# Substitutions in a minibinder against the putative phosphinothricin acetyltransferase YwnH

Target, bacterial YwnH: MNLITRTALASDAKSITDIVNPIIESGRYVILDSTFSVSDQSFFIQYFPVNGVFLVAEDHDSKTVLGYQTVEPYASYSRALDHVGIITTYVDEKHHRQGVATSLFASTLDIARSRGFEKLVAQVRSDNEVALHTYLKHGFEVSGRAKSHAKINGKYIDEITLEVFL

Starting binder: DEIAEILRELYRYFTTQQLHRARQEMKKARAEGRAGDEDLADIARQFTSDPDVVETLRQFLRWVRDNE

Backbone model:
Amino acid sequence: MNLITRTALASDAKSITDIVNPIIESGRYVILDSTFSVSDQSFFIQYFPVNGVFLVAEDHDSKTVLGYQTVEPYASYSRALDHVGIITTYVDEKHHRQGVATSLFASTLDIARSRGFEKLVAQVRSDNEVALHTYLKHGFEVSGRAKSHAKINGKYIDEITLEVFL
Amino acid sequence: DEIAEILRELYRYFTTQQLHRARQEMKKARAEGRAGDEDLADIARQFTSDPDVVETLRQFLRWVRDNE
């Protein structure tokens, strides 16, 4: 496998929805409850925040997208929070433990710093142990736990907040 | 371009996930015959109580309705 990271293009929309939609539909990993159409995903790639980071990890030989990661402005109601980004990470389950997340984090954090972000925040379901360990491995620290924050399929799940300073 | 400016302002208030939800609510309402300006404002009010942000989000939803 020859991993590269690069900026997402609108033409990546199909590959990105093929990664994120099974994760959403499973109901086990994320709070999102609505899948993306290819056209919706293409739209959000095209109009993604200019100071944001949207990277895909690609096997250069096969041109297969294996995962992606975004950073966008964290909070909307005050310019006092403009230095804070929210990070999300999606890796195809079939390619876990192949260095995909490590490649994405190395590039994303560097670019986010150059874009003026000083802190990144991740919000992870308490029962998503893979994501929790992944963020901890990449230097994030737990900053809080929101109890009974999500209600999914009739069950309440805590949300853990993690953060890293850039 | 006008939509880029609208989205720049909205990204001060909302994440991509929230905007995705708002877009999906508009598509559902349109399928039910409820896509007039007040219908779009009602959708936007589900996401914020700030009148200026409601108006900006409504402009985004109108653009989506008209340009698909």

All structures and effects on binding described here are computed predictions, not laboratory measurements.

## 1. T15E and Q24Y

In the starting binder, the first parent, loop residue T15 grazes target E72, P73 and I86, while Q24 in helix 2 hydrogen-bonds to target D40. For this variant, predicted binding deteriorates sharply. No reliable complex emerges. An acid beside target E72 and the loss of the Q24 bond are both possible causes.

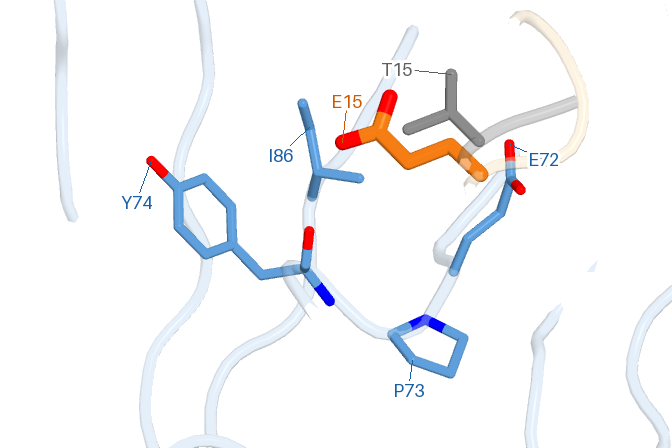
T15E near target E72, P73 and I86, with the old side chain gray, the new one orange and target residues blue. Throughout, dashed lines are the polar contacts of just the one model drawn; only those that persist from model to model count as bonds in the text.

## 2. Y11S and Y13P

In helix 1, Y11 rests against target P49, and Y13 against target S76 and Y77. This variant is predicted to bind far more weakly than the parent. Its placement is uncertain. Both aromatic rings are gone, and proline may also distort the helix.

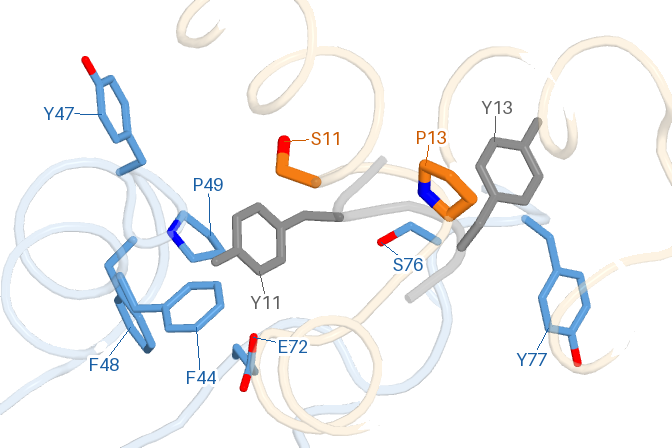
Y11S and Y13P with target P49, S76 and Y77.

## 3. R12T and Y13N

Binder R12 makes a backbone hydrogen bond with target S76 and lies against the like-charged target R79; Y13 contacts target S76 and Y77. The modelled interface is less stable after these substitutions. No dependable pose results, perhaps because asparagine cannot replace the ring at position 13.

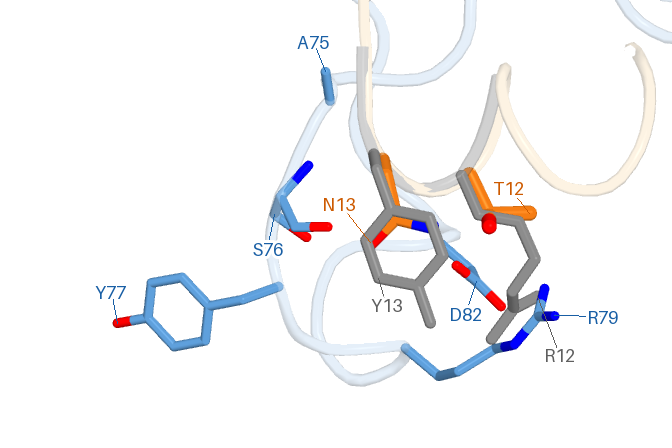
R12T and Y13N with target S76, Y77 and R79.

## 4. R23M

R23, in helix 2, lies against target F43 and forms a salt bridge with target D40. The binder bearing R23M is predicted to engage the target much more tightly and becomes the parent. M23 contacts target F44, while binder H20 gains contact with target S34 and loses its bond to the target T35 backbone. A flexible, nonpolar side chain probably suits this aromatic patch better than a charged one, even at the cost of a salt bridge.

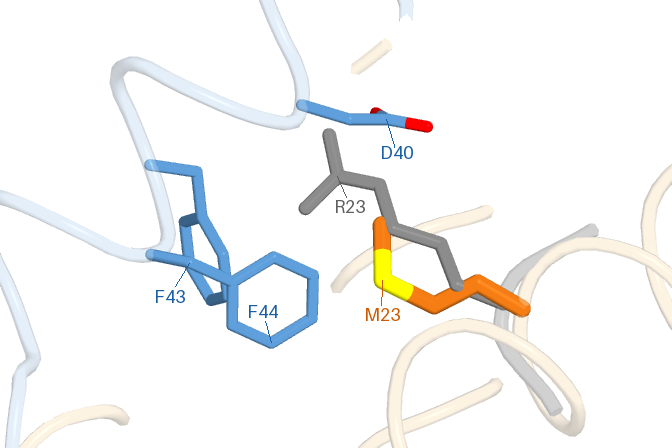
R23M with target D40, F43 and F44.

## 5. R12M and F60M

The R12 backbone now bonds with target S76 and Y77, and F60 in helix 4 touches target F43. The pair is neutral for predicted binding, so the parent stays. M12 only brushes the target and M60 loses steady contact. New contacts may compensate: binder Y11 bonds to the target Y47 backbone, and T16 meets target F48 and E72.

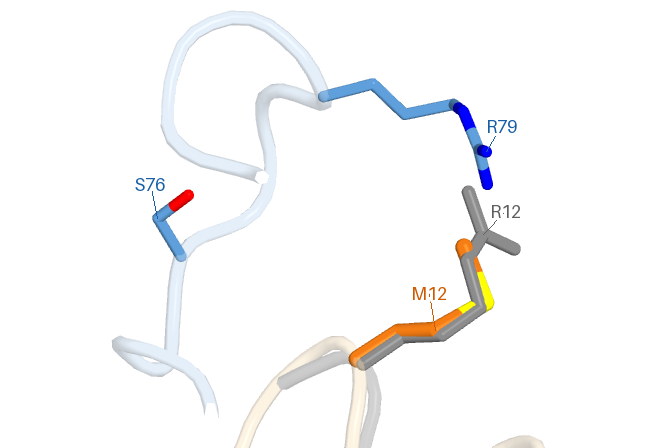
R12M with target S76 and R79.

## 6. D1N

The binder's N-terminal D1 hydrogen-bonds to target Y47. With D1N, the binder is expected to hold the target about as well as the parent, which is retained. N1 scarcely reaches that tyrosine, suggesting that the terminal bond contributes little.

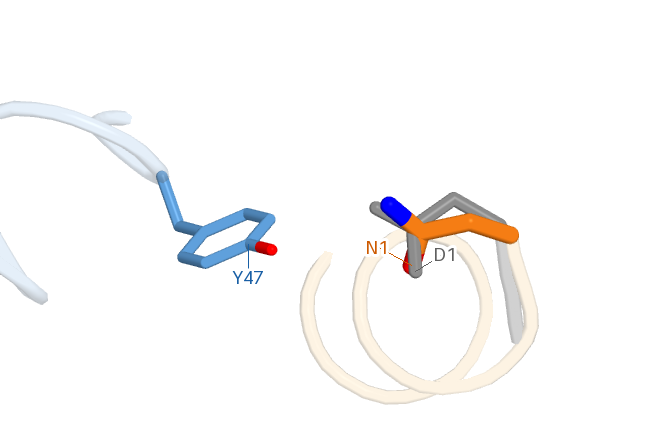
D1N with target Y47.

## 7. K27P

K27, in helix 2, forms a salt bridge with target D40. For the K27P variant, predicted binding is essentially unchanged, and the parent stays. P27 makes no lasting contact and binder H20 leaves target S34, while Y11 and T16 gain the contacts seen in variant 5. The salt bridge appears dispensable.

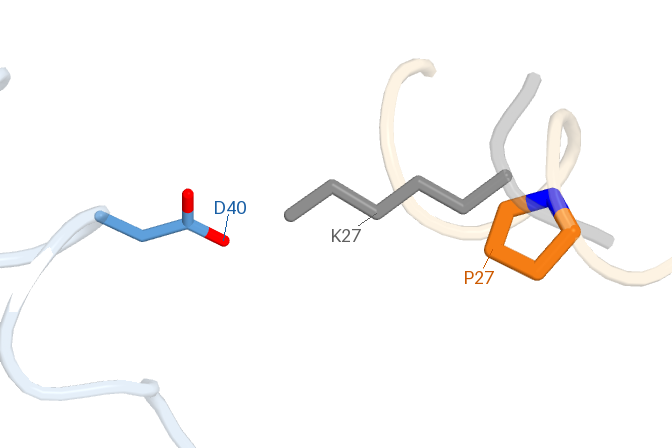
K27P with target D40.

## 8. L7Y and K27E

L7, in helix 1, sits against target F43 and Y47; K27 pairs with target D40. This variant is predicted to bind more weakly than the parent. Y7 contacts target F44 and Y47, and E27 has no steady partner. Binder H20 and M23 gain contacts, but Q24 loses target D40 and F60 loses target F43. The larger ring may disturb packing, or the new acid may repel D40.

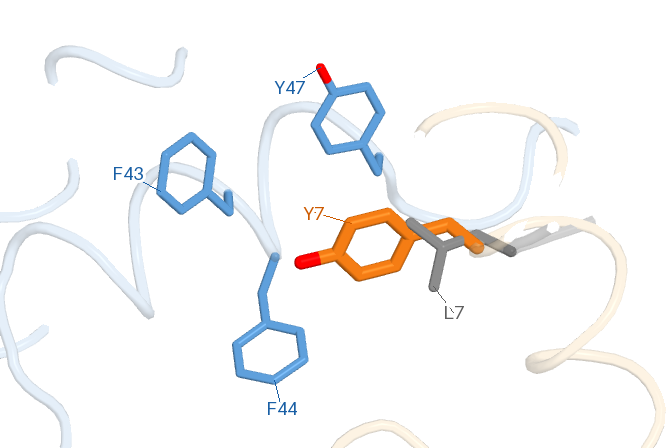
L7Y with target F43, F44 and Y47.

## 9. H20L

H20, in helix 2, nestles among target S34, F36, D40 and F44. The interface after H20L is computed to be less stable. L20 keeps only target F36, and although binder M23 reaches target D40, Q24 loses its bond there. A flat, polar imidazole probably fits this mixed polar and aromatic site better than leucine.

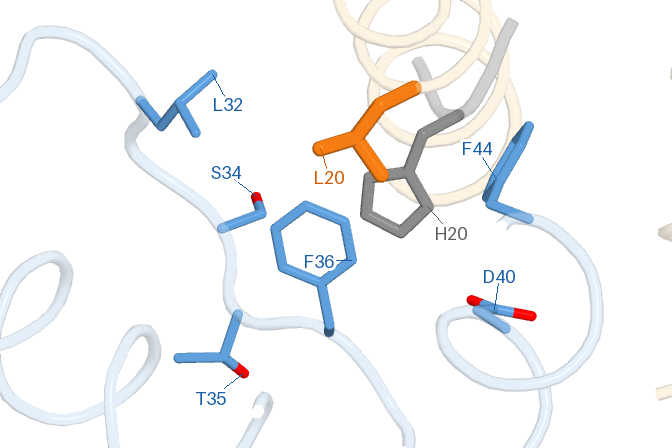
H20L with target S34, F36, D40 and F44.

## 10. I3V, Y11S and L19V

Binder I3 contacts target F43 and Y47, Y11 contacts target P49, and L19 contacts target F44. The variant is predicted to engage the target far less tightly. V3 keeps only Y47, S11 merely skims the target around P49, and V19 still touches F44. All three side chains shrink, plausibly leaving the hydrophobic interface underfilled.

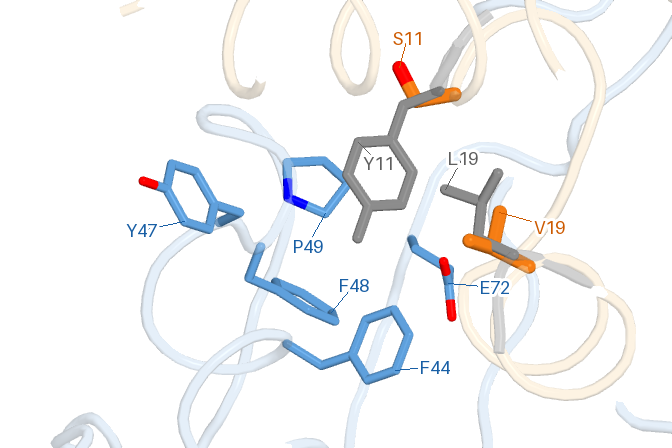
Y11S and L19V with target F44, Y47 and P49.

## 11. Y13F and E38D

Binder Y13 lies against target Y77, while E38 in helix 3 has no steady target contact. The pair favors predicted binding and is carried forward. F13 keeps the Y77 contact, suggesting that the ring suffices, and D38 stays off the interface. Binder Y11 bonds to the target Y47 backbone, T16 gains target F48 and E72, and H20 leaves target S34. These shifts also occur in neutral variant 7, so they do not explain the gain.

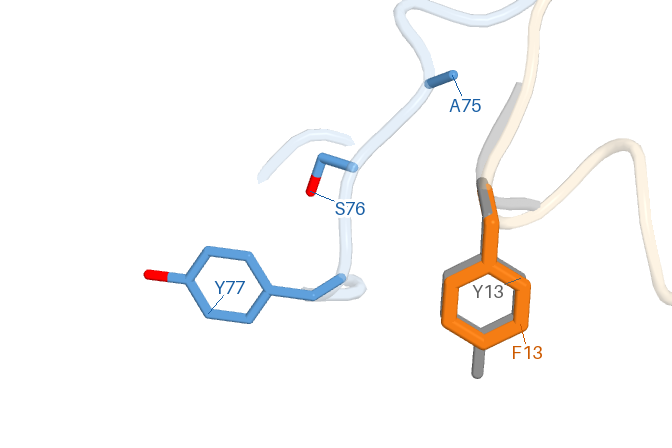
Y13F with target A75, S76 and Y77.

## 12. F13Q and L19F

Binder F13 rests on target Y77, and L19 on target F44. This variant is expected to hold the target far worse than the parent. No trustworthy pose is obtained. As in variants 2 and 3, position 13 loses its aromatic ring, though crowding by F19 could also contribute.

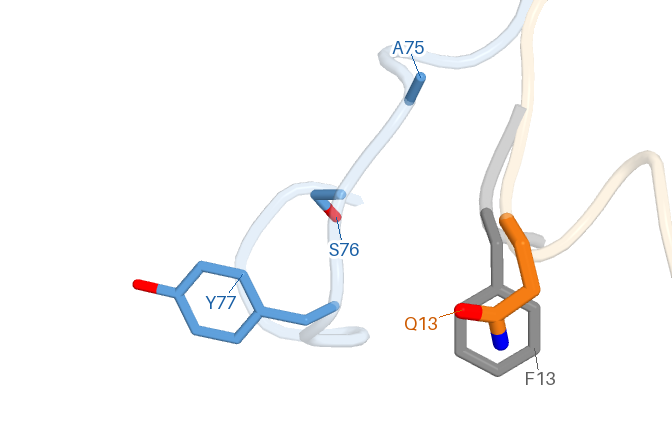
F13Q with target A75, S76 and Y77.

## 13. Y11F and F60M

Binder Y11 contacts target P49 and bonds to the target Y47 backbone; F60 touches target F43. For this variant, predicted binding deteriorates. F11 keeps P49 and gains a backbone bond to target S76 but loses the Y47 bond, while M60 disengages. Since F60M is tolerated in variant 5, the missing tyrosine hydroxyl is the likelier cause.

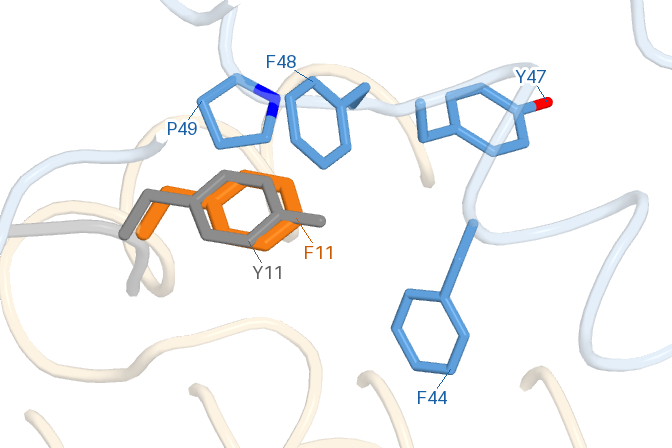
Y11F with target Y47, F48 and P49.

## 14. F14L and L19Q

Binder loop residue F14 grazes target A75, and L19 contacts target F44. This variant is predicted to bind much more weakly than the parent. L14 and Q19 keep the same partners, so the contacts alone do not explain the loss. A polar amide may suit F44 poorly, or F14 may support the binder's fold.

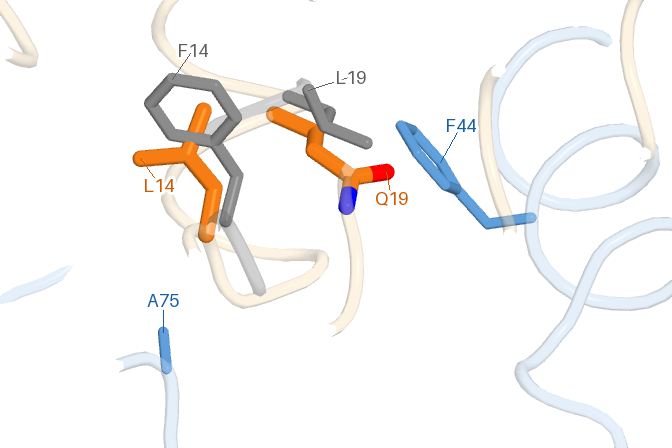
L19Q and F14L with target F44 and A75.

## 15. E25L, T56A and V64L

E25 in helix 2, and T56 and V64 in helix 4, have no steady target contacts. The modelled interface is about as stable as before, and the parent is kept. The replacements also stay off the target, which probably explains their tolerance.

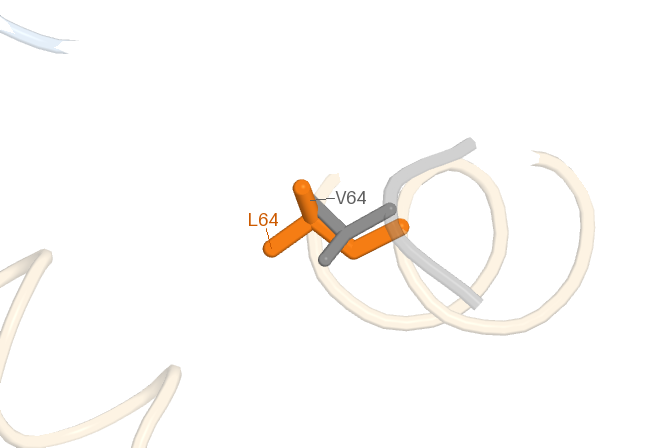
V64L, with no target residue close enough to be drawn.

## 16. F60P

Binder F60 touches target F43. The binder bearing F60P is predicted to engage the target far less tightly. It has no reliable pose. Because variant 5 tolerates losing this contact, disruption of helix 4 by proline is the more plausible reason.

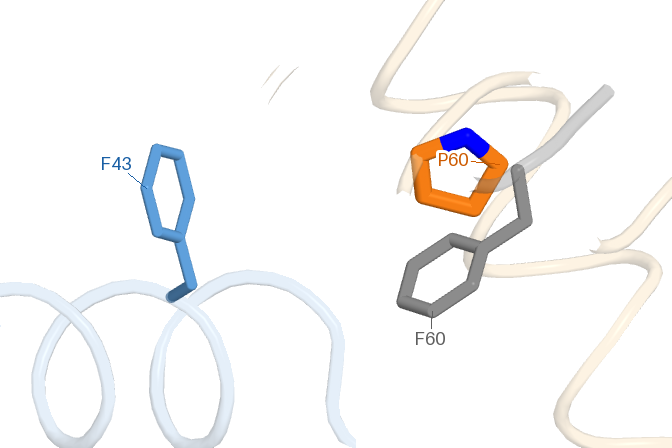
F60P with target F43.

## 17. R8E, T15S and R58L

Binder T15 contacts target E72, whereas R8 in helix 1 and R58 in helix 4 lack steady partners. Together, the substitutions benefit predicted binding, and this variant becomes the parent. E8 lies against target V50 and hydrogen-bonds to its backbone, S15 brushes target E72 and A75, and L58 stays clear. Binder R21 gains a salt bridge with target D33, and Q24 a bond to target S34. These polar links may account for the gain, although no substitution is isolated.

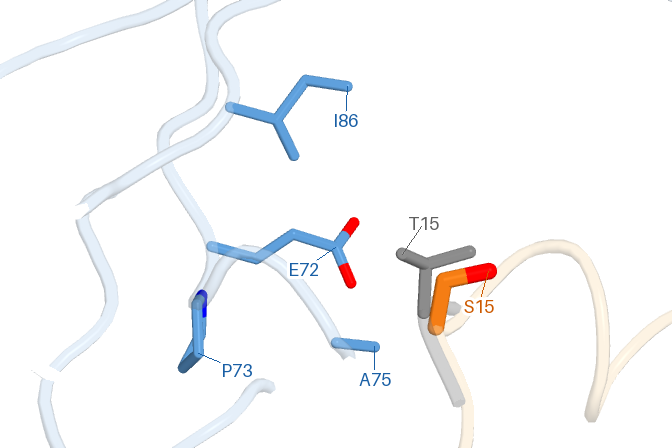
T15S with target E72, P73 and A75.

## 18. D1M and E8H

Binder D1 bonds to target Y47, and E8 to the target V50 backbone. This variant is expected to hold the target far worse than the parent. Neither M1 nor H8 makes steady contact, and binder R21 loses its salt bridge with target D33. The tolerance of D1N points tentatively to E8H as the cause.

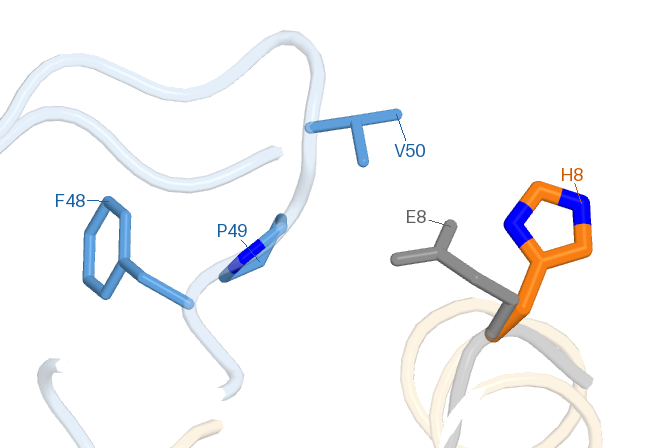
E8H with target F48, P49 and V50.

## The best design and what the predictions favor

Variant 17 is best overall, carrying R8E, Y13F, T15S, R23M, E38D and R58L. Its interface is confidently modelled, and its predicted binding far exceeds that of the starting binder.

Final binder: DEIAEILEELYRFFSTQQLHRAMQEMKKARAEGRAGDDDLADIARQFTSDPDVVETLLQFLRWVRDNE

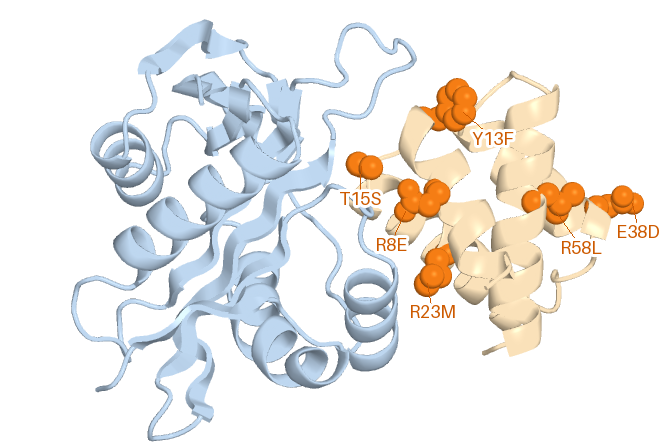
The final complex, with the target pale blue, the binder pale orange and side chains that differ from the start as orange spheres.

The predictions favor nonpolar coverage of target F43, F44 and Y47, supplied by binder I3, L7, L19 and M23, with F60 and W63 alongside. Methionine at 23 and histidine at 20 have the clearest support, each from a single substitution. Evidence from combined substitutions favors leucine at 19, an aromatic ring at 13 against target Y77, and tyrosine at 11 to reach both target P49 and the Y47 backbone.

Polar links complete the modelled interface: binder E8 to the target V50 backbone, T16 to target E72, R21 to target D33, and Q24 to target S34 and T35. The D1 hydrogen bond and K27 salt bridge appear optional. The predictions argue against proline at 60 and, less directly, against shrinking the hydrophobic side chains, placing polar residues at 13 or 19, or adding acids beside target D40 or E72.